Client: How does a small protein grip a site where an exposed strand edge and oily side chains lie among charged ones? The target is an alpha/beta hydrolase from Acinetobacter bereziniae.

Target sequence: MSEFLQQHGFTVFELVYRLPNQDNNDALVPFQDGQRAIQIIRSQAERFHIDPEKIGVLGFSAGGHLAAMLATQSSHQFSTLHDSIDQVSAQPNFVALLYPVISMQTPLDHTHAYKSLMGKNHDSVKQAFFSVILQVNQHTPPIFLAHALDDRITPVQHSLDMQMALDKNKIPYELHLFKNGGHGWSLGKANTETTQWPTLFLVWLKNMNIVETDYSKK

Starting minibinder sequence: MKILIVKVDEDDSFEEVVEKVEEAVEEAEEEDGPPDLVFAERDDGDNYVVSWDPGGRLRLLRMHPPR

This is the structural model for those sequences.
């Protein structure tokens, strides 16, 4: 994935969630790390030679839930850190969600992401907070969605419910539904329509003026 | 904002990079207090950005420049 984006002129940041030998038992750590990563990248945009107003987040499956939470909860402080980096906006400028986990509510409350976040406590307030469709608002950034209809790990209803929430809030989006591919196809599963999604994403970014048309070949 | 830059070798493993960063942070902390950010820079253009967490947890971003 990163090589594909690099070849199209992107600087790619891979979040290395934990360094070796660190404790990783807190369910909020991914959200803390994701939010902080956006703030670091934006704060250092000049050093990285990037546009601080063209920072995107891309997530797959459970990583899609992380990406969607960062998109809809950018003003929520997941960490207690209070330094100069915390003053930088954590809002992504665009988001790509590939076969994402979205809802933590019935009937979509059977994912591994649900079990990891809810644990033994089925608090309706906590469940609603982590159900992204309830958190979409007028400040949610533009969203690209892709999902296969035959996904048995993360039902396509997750993306369909997200589409409805985005429509209700008048958020720009694209949704691409592929007949076949199942789950976990990354850049696309050979001999399925899922191989189209990276090109569809680049065209979407171009139409939003995130990517220039005259981008030089390598 | 206090930024620490640590030069690493292009053939250093991930673990060797972490060790060099931890040593440099300890040295800097004794002189000027803890840094806000650490850059581990390679000659080949791949860089690591390391965020210093007050709770003692390092957060690492691996940066891949355009090709």
């Amino acid at each position: 994935m990163s090589e594909f984006l690099q070849q199209h002129g992107f600087t790619v940041f891979e979040l290395v969630y934990r360094l070796p030998n660190q404790d990783n038992n807190d369910a909020l750590v991914p959200f803390q790390d994701g939010q902080r990563a956006i703030q670091i990248i934006r704060s250092q945009a000049e050093r990285f030679h990037i546009d601080p107003e063209k920072i995107g987040v891309l997530g797959f499956s459970a990583g899609g839930h992380l990406a969607a939470m960062l998109a809809t909860q950018s003003s929520h402080q997941f960490s207690t850190l209070h330094d100069s980096i915390d003053q930088v906006s954590a809002q992504p400028n665009f988001v790509a969600l590939l076969y994402p986990v979205i809802s933590m509510q019935t009937p979509l409350d059977h994912t591994h992401a649900y079990k990891s976040l809810m644990g033994k406590n089925h608090d309706s307030v906590k469940q609603a907070f982590f159900s992204v469709i309830l958190q979409v608002n007028q400040h949610t950034p533009p969203i690209f969605l892709a999902h296969a209809l035959d996904d048995r790990i993360t039902p396509v209803q997750h993306s369909l419910d997200m589409q409805m929430a985005l429509d209700k809030n008048k958020i720009p989006y694209e949704l691409h539904l592929f007949k076949n591919g199942g789950h976990g196809w990354s850049l696309g599963k050979a001999n399925t329509e899922t191989t189209q999604w990276p090109t569809l994403f680049l065209v979407w970014l171009k139409n939003m003026n995130i990517v220039e048309t005259d981008y030089s070949k390598k | 904002m206090k930024i620490l830059i640590v030069k690493v070798d292009e053939d250093d493993s991930f673990e060797e990079v972490v060790e060099k960063v931890e040593e440099a942070v300890e040295e800097a902390e004794e002189e000027d207090g803890p840094p806000d950010l650490v850059f581990a820079e390679r000659d080949d253009g791949d860089n690591y950005v390391v965020s210093w967490d007050p709770g003692g947890r390092l957060r690492l971003l691996r940066m891949h420049p355009p090709r």

Consultant: It has to satisfy backbone hydrogen bonds, cover nonpolar surface and accommodate charges all at once. Every structure and binding effect discussed here is inferred by computation, not observed. In the starting design, our first running best, the binder's fourth strand pairs with the target's Val12, Glu14 and Val16. Binder Leu61 lies against target Leu15, Ala37 and Ile41, while the second strand reaches a target helix around Ile40 and Arg47.

Client: What happens on changing the binder's proline 54 to lysine?

Consultant: The variant ranks about the same and is not kept. The loop proline has no lasting contact with the target, whereas lysine touches and hydrogen-bonds to target Thr80. An exposed hydrogen bond may gain little over bonding to water.

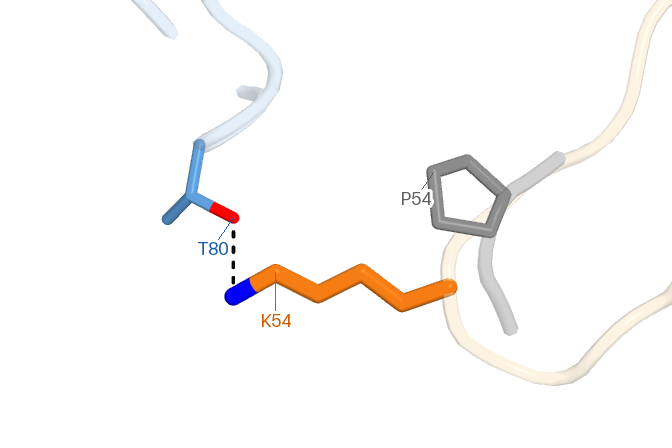
Proline 54 to lysine near target Thr80, with the old binder overlaid on the new pose, the old side chain gray, the new one orange and target residues blue. The close-ups each come from a single predicted structure, whose polar contacts are dashed; some don't hold up in repeat predictions, and the text doesn't count them.

Client: And isoleucine 3 to valine, in the first strand?

Consultant: Predicted affinity is essentially unchanged, so isoleucine stays. It only grazes the target's Gln44 and Arg47, and the shorter valine falls out of reach, apparently losing little of value.

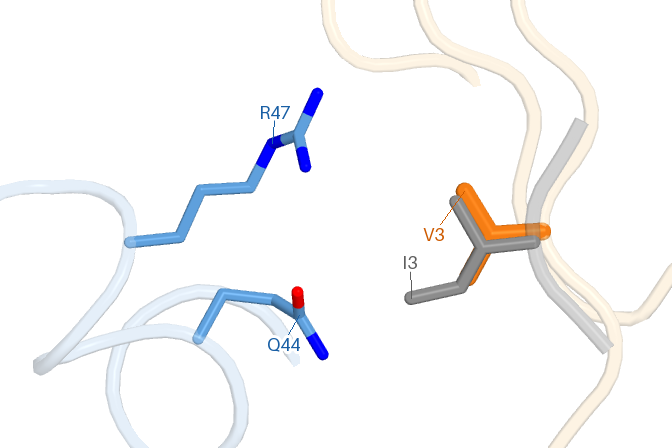
Isoleucine 3 to valine, with target Gln44 and Arg47.

Client: What about methionine 1 to valine, arginine 59 to phenylalanine and histidine 64 to phenylalanine together?

Consultant: They perform on a par with the running best in silico and are set aside. Val1 keeps the contact with target Ile85. In the fourth strand, Phe59 gives up a salt bridge to target Asp33 but removes a positive charge near Arg36 and spreads over Leu15, Ala37 and Ile40. Phe64 adds target Ser2. However, the binder's Glu41 loses its salt bridge to target Arg47, and Phe39 leaves target Gln44, so gains and losses may cancel.

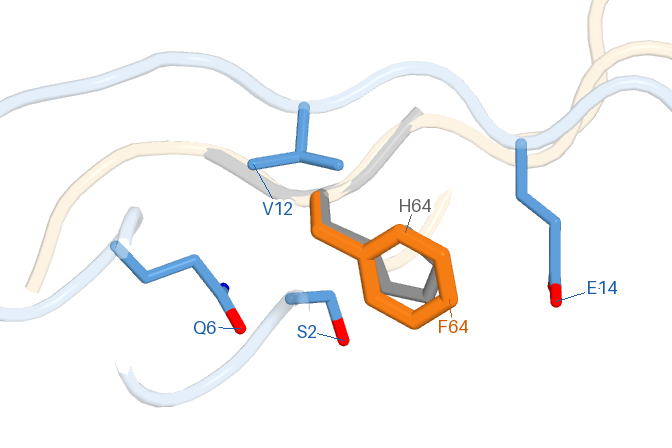
Histidine 64 to phenylalanine, with target Ser2, Gln6, Val12 and Glu14.

Client: Suppose we change the terminal arginine 67 to alanine?

Consultant: The ranking holds level, and arginine remains. Alanine preserves the backbone hydrogen bond to target Gln6 and also touches Gln7. That bond needs no particular side chain, which probably explains the tolerance.

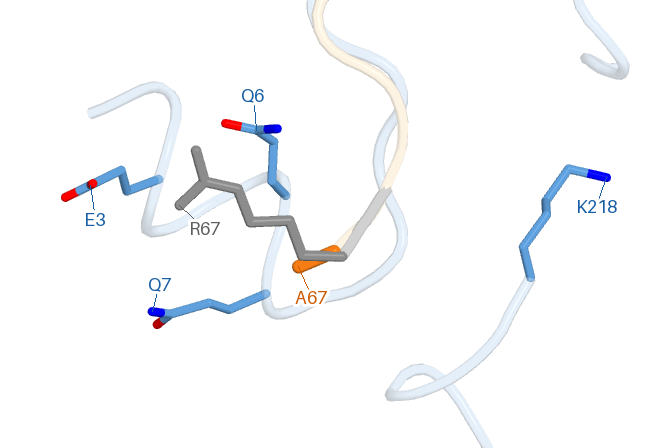
Arginine 67 to alanine, with target Glu3, Gln6, Gln7 and Lys218.

Client: How does arginine 57 to tyrosine fare?

Consultant: By the model it is about as likely to bind, and it is not adopted. This fourth-strand arginine touches target Gln22 and hydrogen-bonds to Gln32. Tyrosine loses that bond but rests against the target's Arg18 and Gln22, and binder Val18 meets target Leu19. It looks like an even trade.

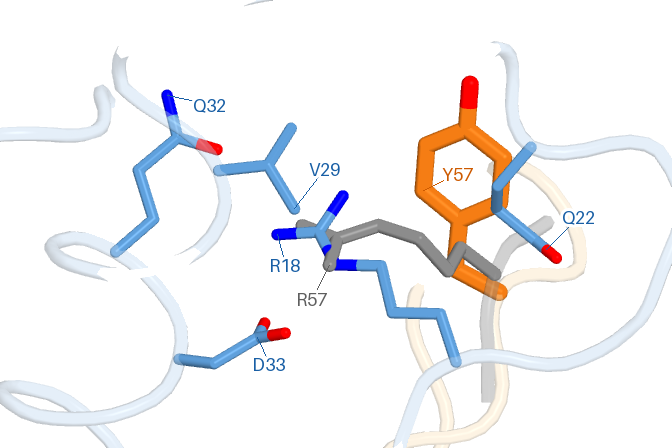
Arginine 57 to tyrosine, with target Arg18, Gln22, Val29, Gln32 and Asp33.

Client: And arginine 67 to histidine?

Consultant: There is no real shift in predicted affinity, so the starting design stands. Like alanine, histidine retains the backbone bond to target Gln6 and adds contact with Gln7.

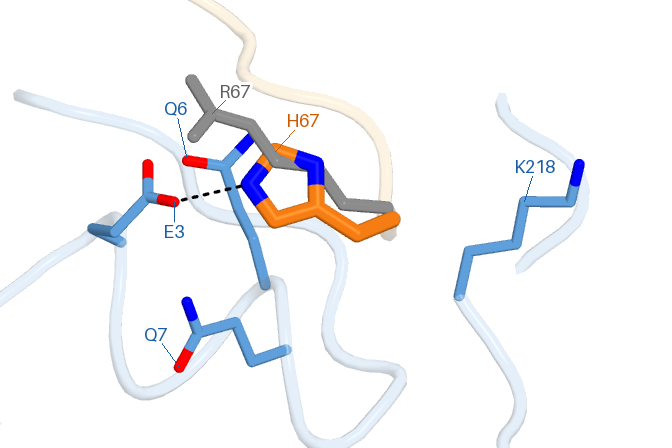
Arginine 67 to histidine, with target Glu3, Gln6, Gln7 and Lys218.

Client: What of phenylalanine 39 to tryptophan, proline 54 to valine and leucine 60 to aspartate?

Consultant: The combination ties in silico and is left behind. In the second strand, Phe39 touches the target's Gln44, Arg47 and Phe48, while tryptophan retains only Phe48. Val54 stays clear of the target. Asp60, in the fourth strand, loses target Leu19 but keeps the backbone bond to Val16. The contacts don't explain why these losses cost so little.

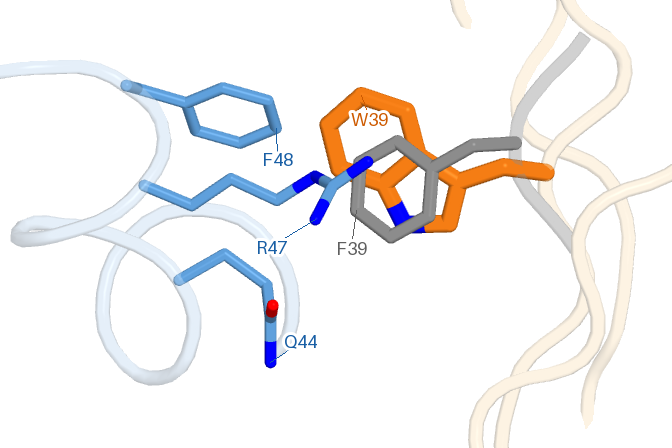
Phenylalanine 39 to tryptophan, with target Gln44, Arg47 and Phe48.

Client: How about methionine 1 to tyrosine, arginine 62 to asparagine and arginine 67 to glutamate?

Consultant: This variant ranks far worse and is dropped, with no reliable binding position predicted. Previously, Met1 touched target Ile85, and the backbones of Arg62 and Arg67 bonded to target Glu14 and Gln6. Asparagine is a poor strand former, and removing positive charge near acidic Glu14 could hurt, but no single mutation can be blamed.

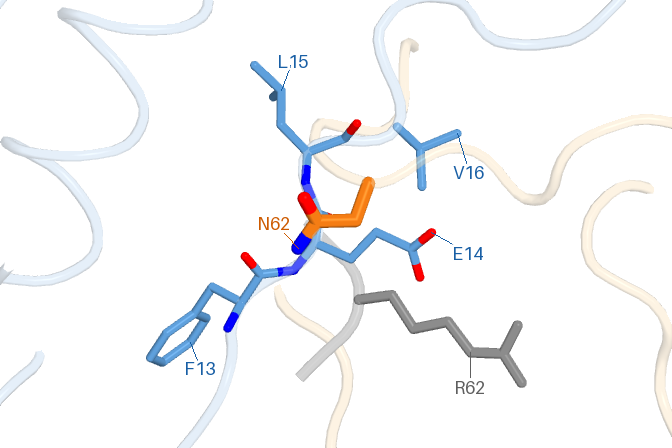
Arginine 62 to asparagine, overlaid on the earlier design's pose, with target Phe13, Glu14, Leu15 and Val16.

Client: What does valine 49 to isoleucine do, in the third strand?

Consultant: It leaves predicted affinity about where it was, so valine stays. Valine touches target Phe48, and isoleucine reaches Phe13 as well. Both suit this oily patch, but the extra reach brings no evident benefit.

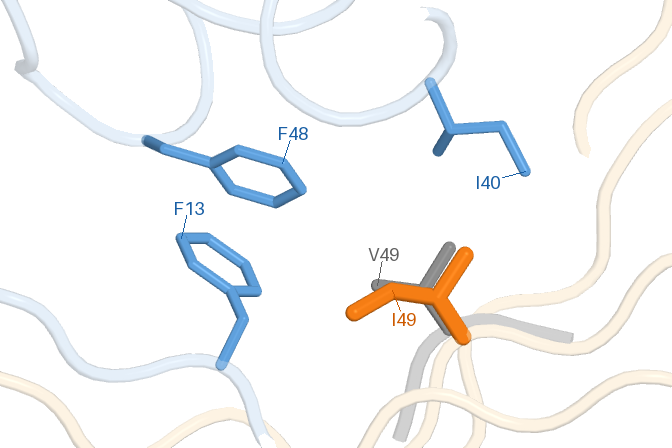
Valine 49 to isoleucine, with target Phe13, Ile40 and Phe48.

Client: And leucine 58 to threonine, in the fourth strand?

Consultant: It ranks alongside the running best without replacing it. Either side chain meets target Leu19, which suggests that a smaller, partly polar residue is enough here.

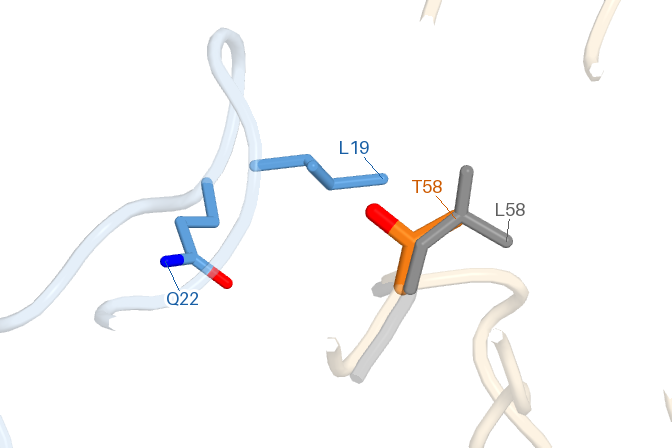
Leucine 58 to threonine, with target Leu19 and Gln22.

Client: What about serine 51 to aspartate, in the third strand?

Consultant: It outperforms the starting design in silico and becomes the running best. Serine only brushes the target's Arg36 and Ile40, whereas aspartate forms a salt bridge with Arg36 and leans on Ile40. Giving that arginine a negative partner is the likely benefit. The binder's Asp36 also no longer sits near the similarly charged target Asp83.

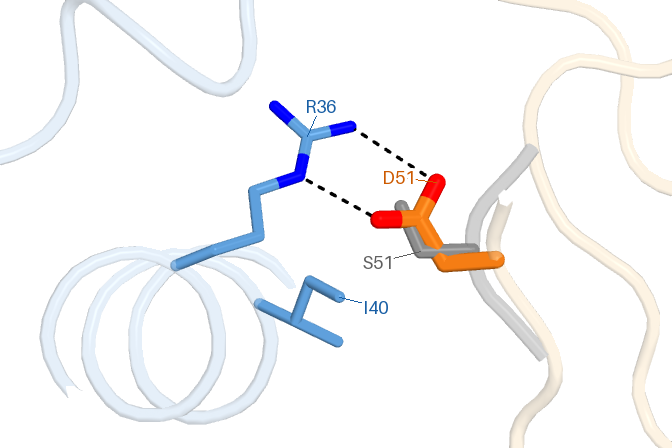
Serine 51 to aspartate, with target Arg36 and Ile40.

Client: And histidine 64 to lysine?

Consultant: Predicted affinity is higher, and the mutation joins Asp51 in the running best. Histidine hydrogen-bonds to target Glu14, while lysine makes a salt bridge with it and preserves the backbone bond to Val12. A full positive charge plausibly suits the glutamate better, even though side-chain contact with Val12 goes and binder Asp51 slips off target Ile40.

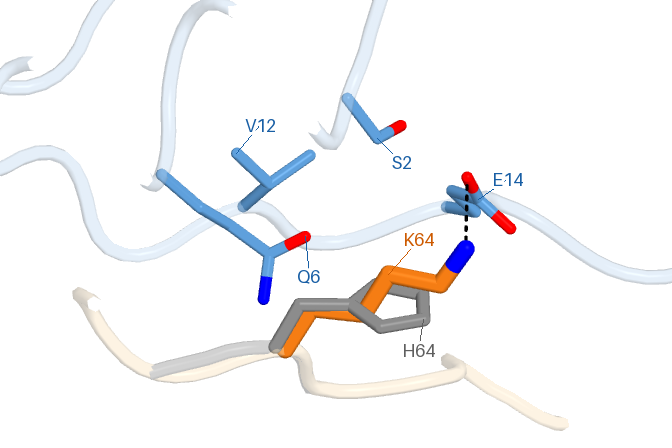
Histidine 64 to lysine, with target Ser2, Gln6, Val12 and Glu14.

Client: Next door, what about methionine 63 to phenylalanine?

Consultant: This variant is more likely to bind, by the model, and is carried forward. Methionine touches the target's Thr11, Phe13 and Phe48; phenylalanine keeps just the aromatic pair. A rigid ring may fit those rings better than a flexible chain does. Meanwhile, binder Val49 gains contact with target Ile40, and Lys64 lies less closely against target Glu14.

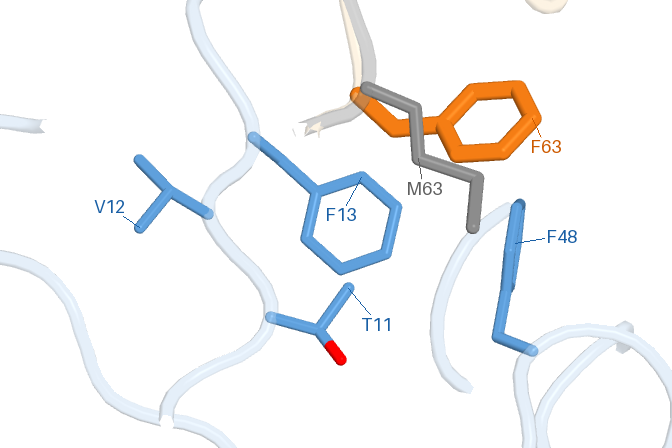
Methionine 63 to phenylalanine, with target Thr11, Val12, Phe13 and Phe48.

Client: Suppose we combine phenylalanine 39 to leucine, valine 49 to arginine and leucine 60 to asparagine?

Consultant: The variant underperforms badly in silico, has no dependable predicted placement, and is discarded. Phe39 lay against the target's Gln44, Arg47 and Phe48, Val49 against Ile40, and Leu60 against Val16. Arg49 would put a charge into an oily patch near target Arg47. That makes it a suspect, especially as position 60 tolerated aspartate in another combination, but its effect is not isolated.

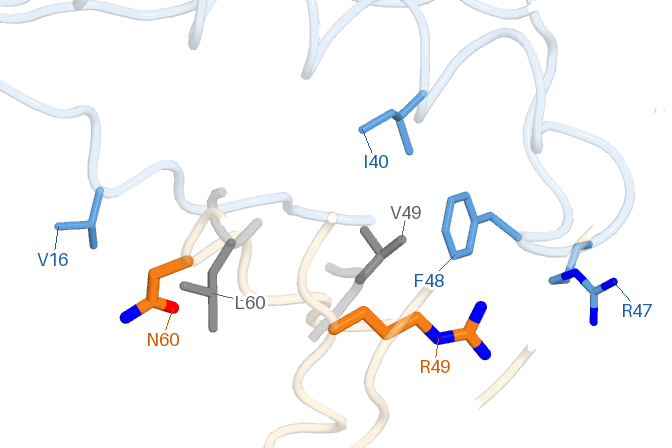
Leucine 60 to asparagine and valine 49 to arginine, with target Val16, Ile40, Arg47 and Phe48.

Client: And leucine 37 to asparagine, leucine 58 to threonine and arginine 59 to glutamine?

Consultant: Predicted affinity is much lower, with no trustworthy complex, so none is kept. Leu37, in the second strand, covered the target's Ile40, Gln44 and Ile85. Leu58 only skimmed target Arg18 and Gln22, and Arg59 touched target Asp33 and Arg36. Since Thr58 alone was neutral earlier, losing Leu37's nonpolar cover is a plausible cause, though Gln59 may contribute.

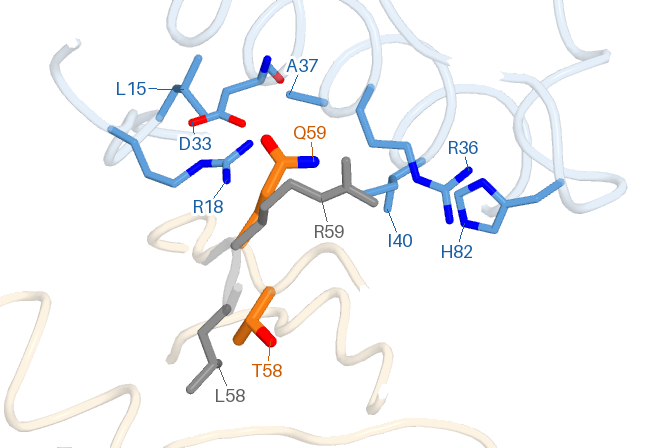
Arginine 59 to glutamine and leucine 58 to threonine, with target Leu15, Arg18, Asp33, Arg36, Ala37, Ile40 and His82.

Client: What does proline 54 to lysine do on the present running best?

Consultant: It again ranks about the same and is not retained. Proline now rests on target His82, while lysine only brushes Thr80 and His82. Binder Arg59 regains its salt bridge to target Asp33, without a net predicted gain.

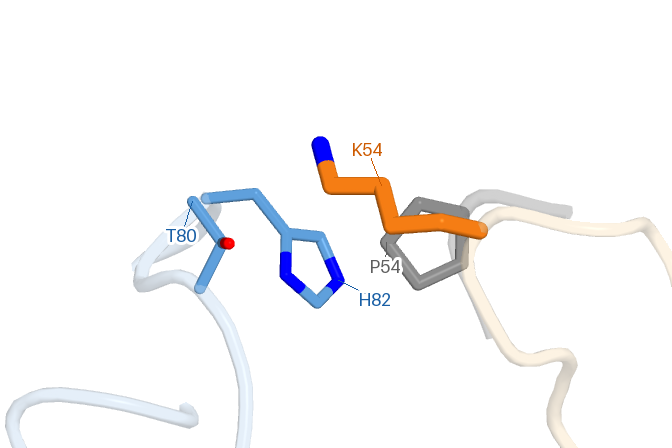
Proline 54 to lysine, with target Thr80 and His82.

Client: And proline 54 to lysine together with valine 25 to alanine and proline 65 to arginine?

Consultant: That ranks better, and all three enter the running best. Helix position 25 stays away from the target, Lys54 touches target His82 as proline did, and Arg65 keeps the tail's backbone bond to target Gln6. Binder Leu61 gains contact with target Glu14, while Arg62 lies less closely against it and Lys64 loses its salt bridge to it. These contacts don't account for the gain. Lys54 alone was neutral, which points toward the other mutations or the combination.

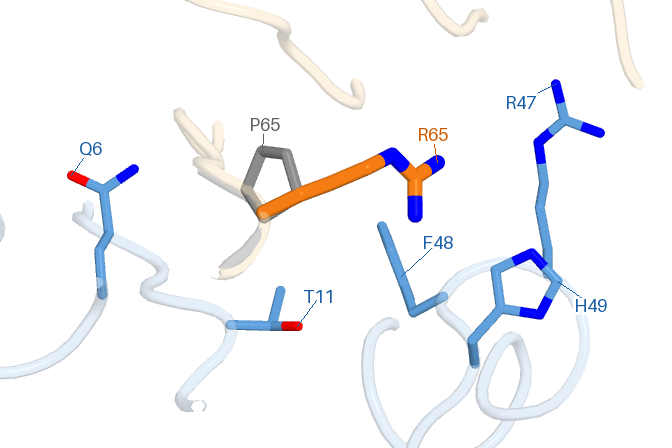
Proline 65 to arginine, with target Gln6, Thr11, Arg47, Phe48 and His49.

Client: What about arginine 57 to leucine?

Consultant: It is less likely to bind, by the model, so arginine stays. Arg57 now forms a salt bridge with target Asp33 and touches Gln22 and Val29. Leucine gives these up for a glancing contact with target Leu19, and binder Leu61 loses target Phe13 and Glu14. Tyrosine was tolerated earlier, when Arg57 lacked this bridge, so either the bridge or the ability to reach Gln22 may matter.

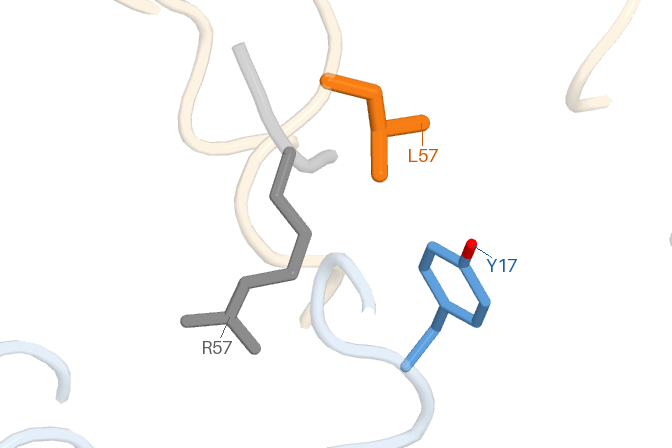
Arginine 57 to leucine, with the old binder overlaid on the new pose and target Tyr17 shown.

Client: Which design is best overall?

Consultant: The one carrying Ala25, Asp51, Lys54, Phe63, Lys64 and Arg65. It ranks far better than the start, and its interface is predicted with confidence.

Final sequence: MKILIVKVDEDDSFEEVVEKVEEAAEEAEEEDGPPDLVFAERDDGDNYVVDWDKGGRLRLLRFKRPR

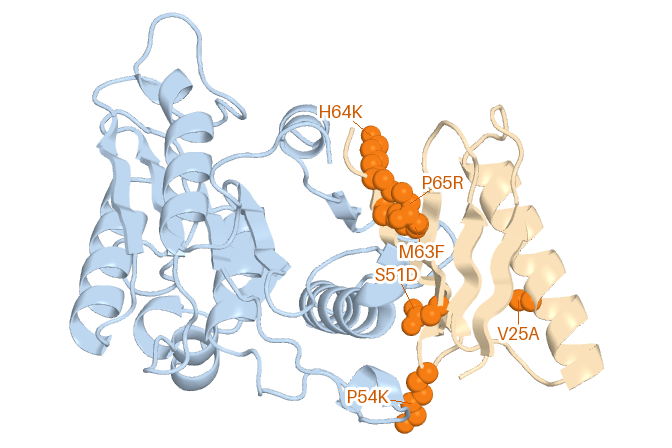
The final complex, with the target pale blue, the binder pale orange and side chains that differ from the start as orange spheres.

Client: So what does this target want from a binder?

Consultant: The predictions favor a strand whose backbone, at binder positions 60, 62 and 64, pairs with the target's Val16, Glu14 and Val12. Around it they favor nonpolar side chains: Phe63 against target Phe13 and Phe48, Leu61 against Leu15, Ala37 and Ile41, and Leu37, Phe39 and Val49 along the helix bearing target Ile40 and Phe48.

They also favor matched charges: binder Asp51 for target Arg36, Arg57 for target Asp33, and positive residues at 62 and 64 near target Glu14, although the final salt bridge there comes from Arg62. Binder Glu41 pairs with target Arg47, but its value is not isolated. Positions 3, 54, 58 and 67 tolerate the single mutations tried.

The predictions argue against leucine at 57 and, less certainly because the mutations came in groups, against polar or charged residues at 37 and 49 or asparagine at 62. Extra contact alone does not reliably raise predicted affinity; the clearest gains come where a side chain's charge or shape matches its target neighbors.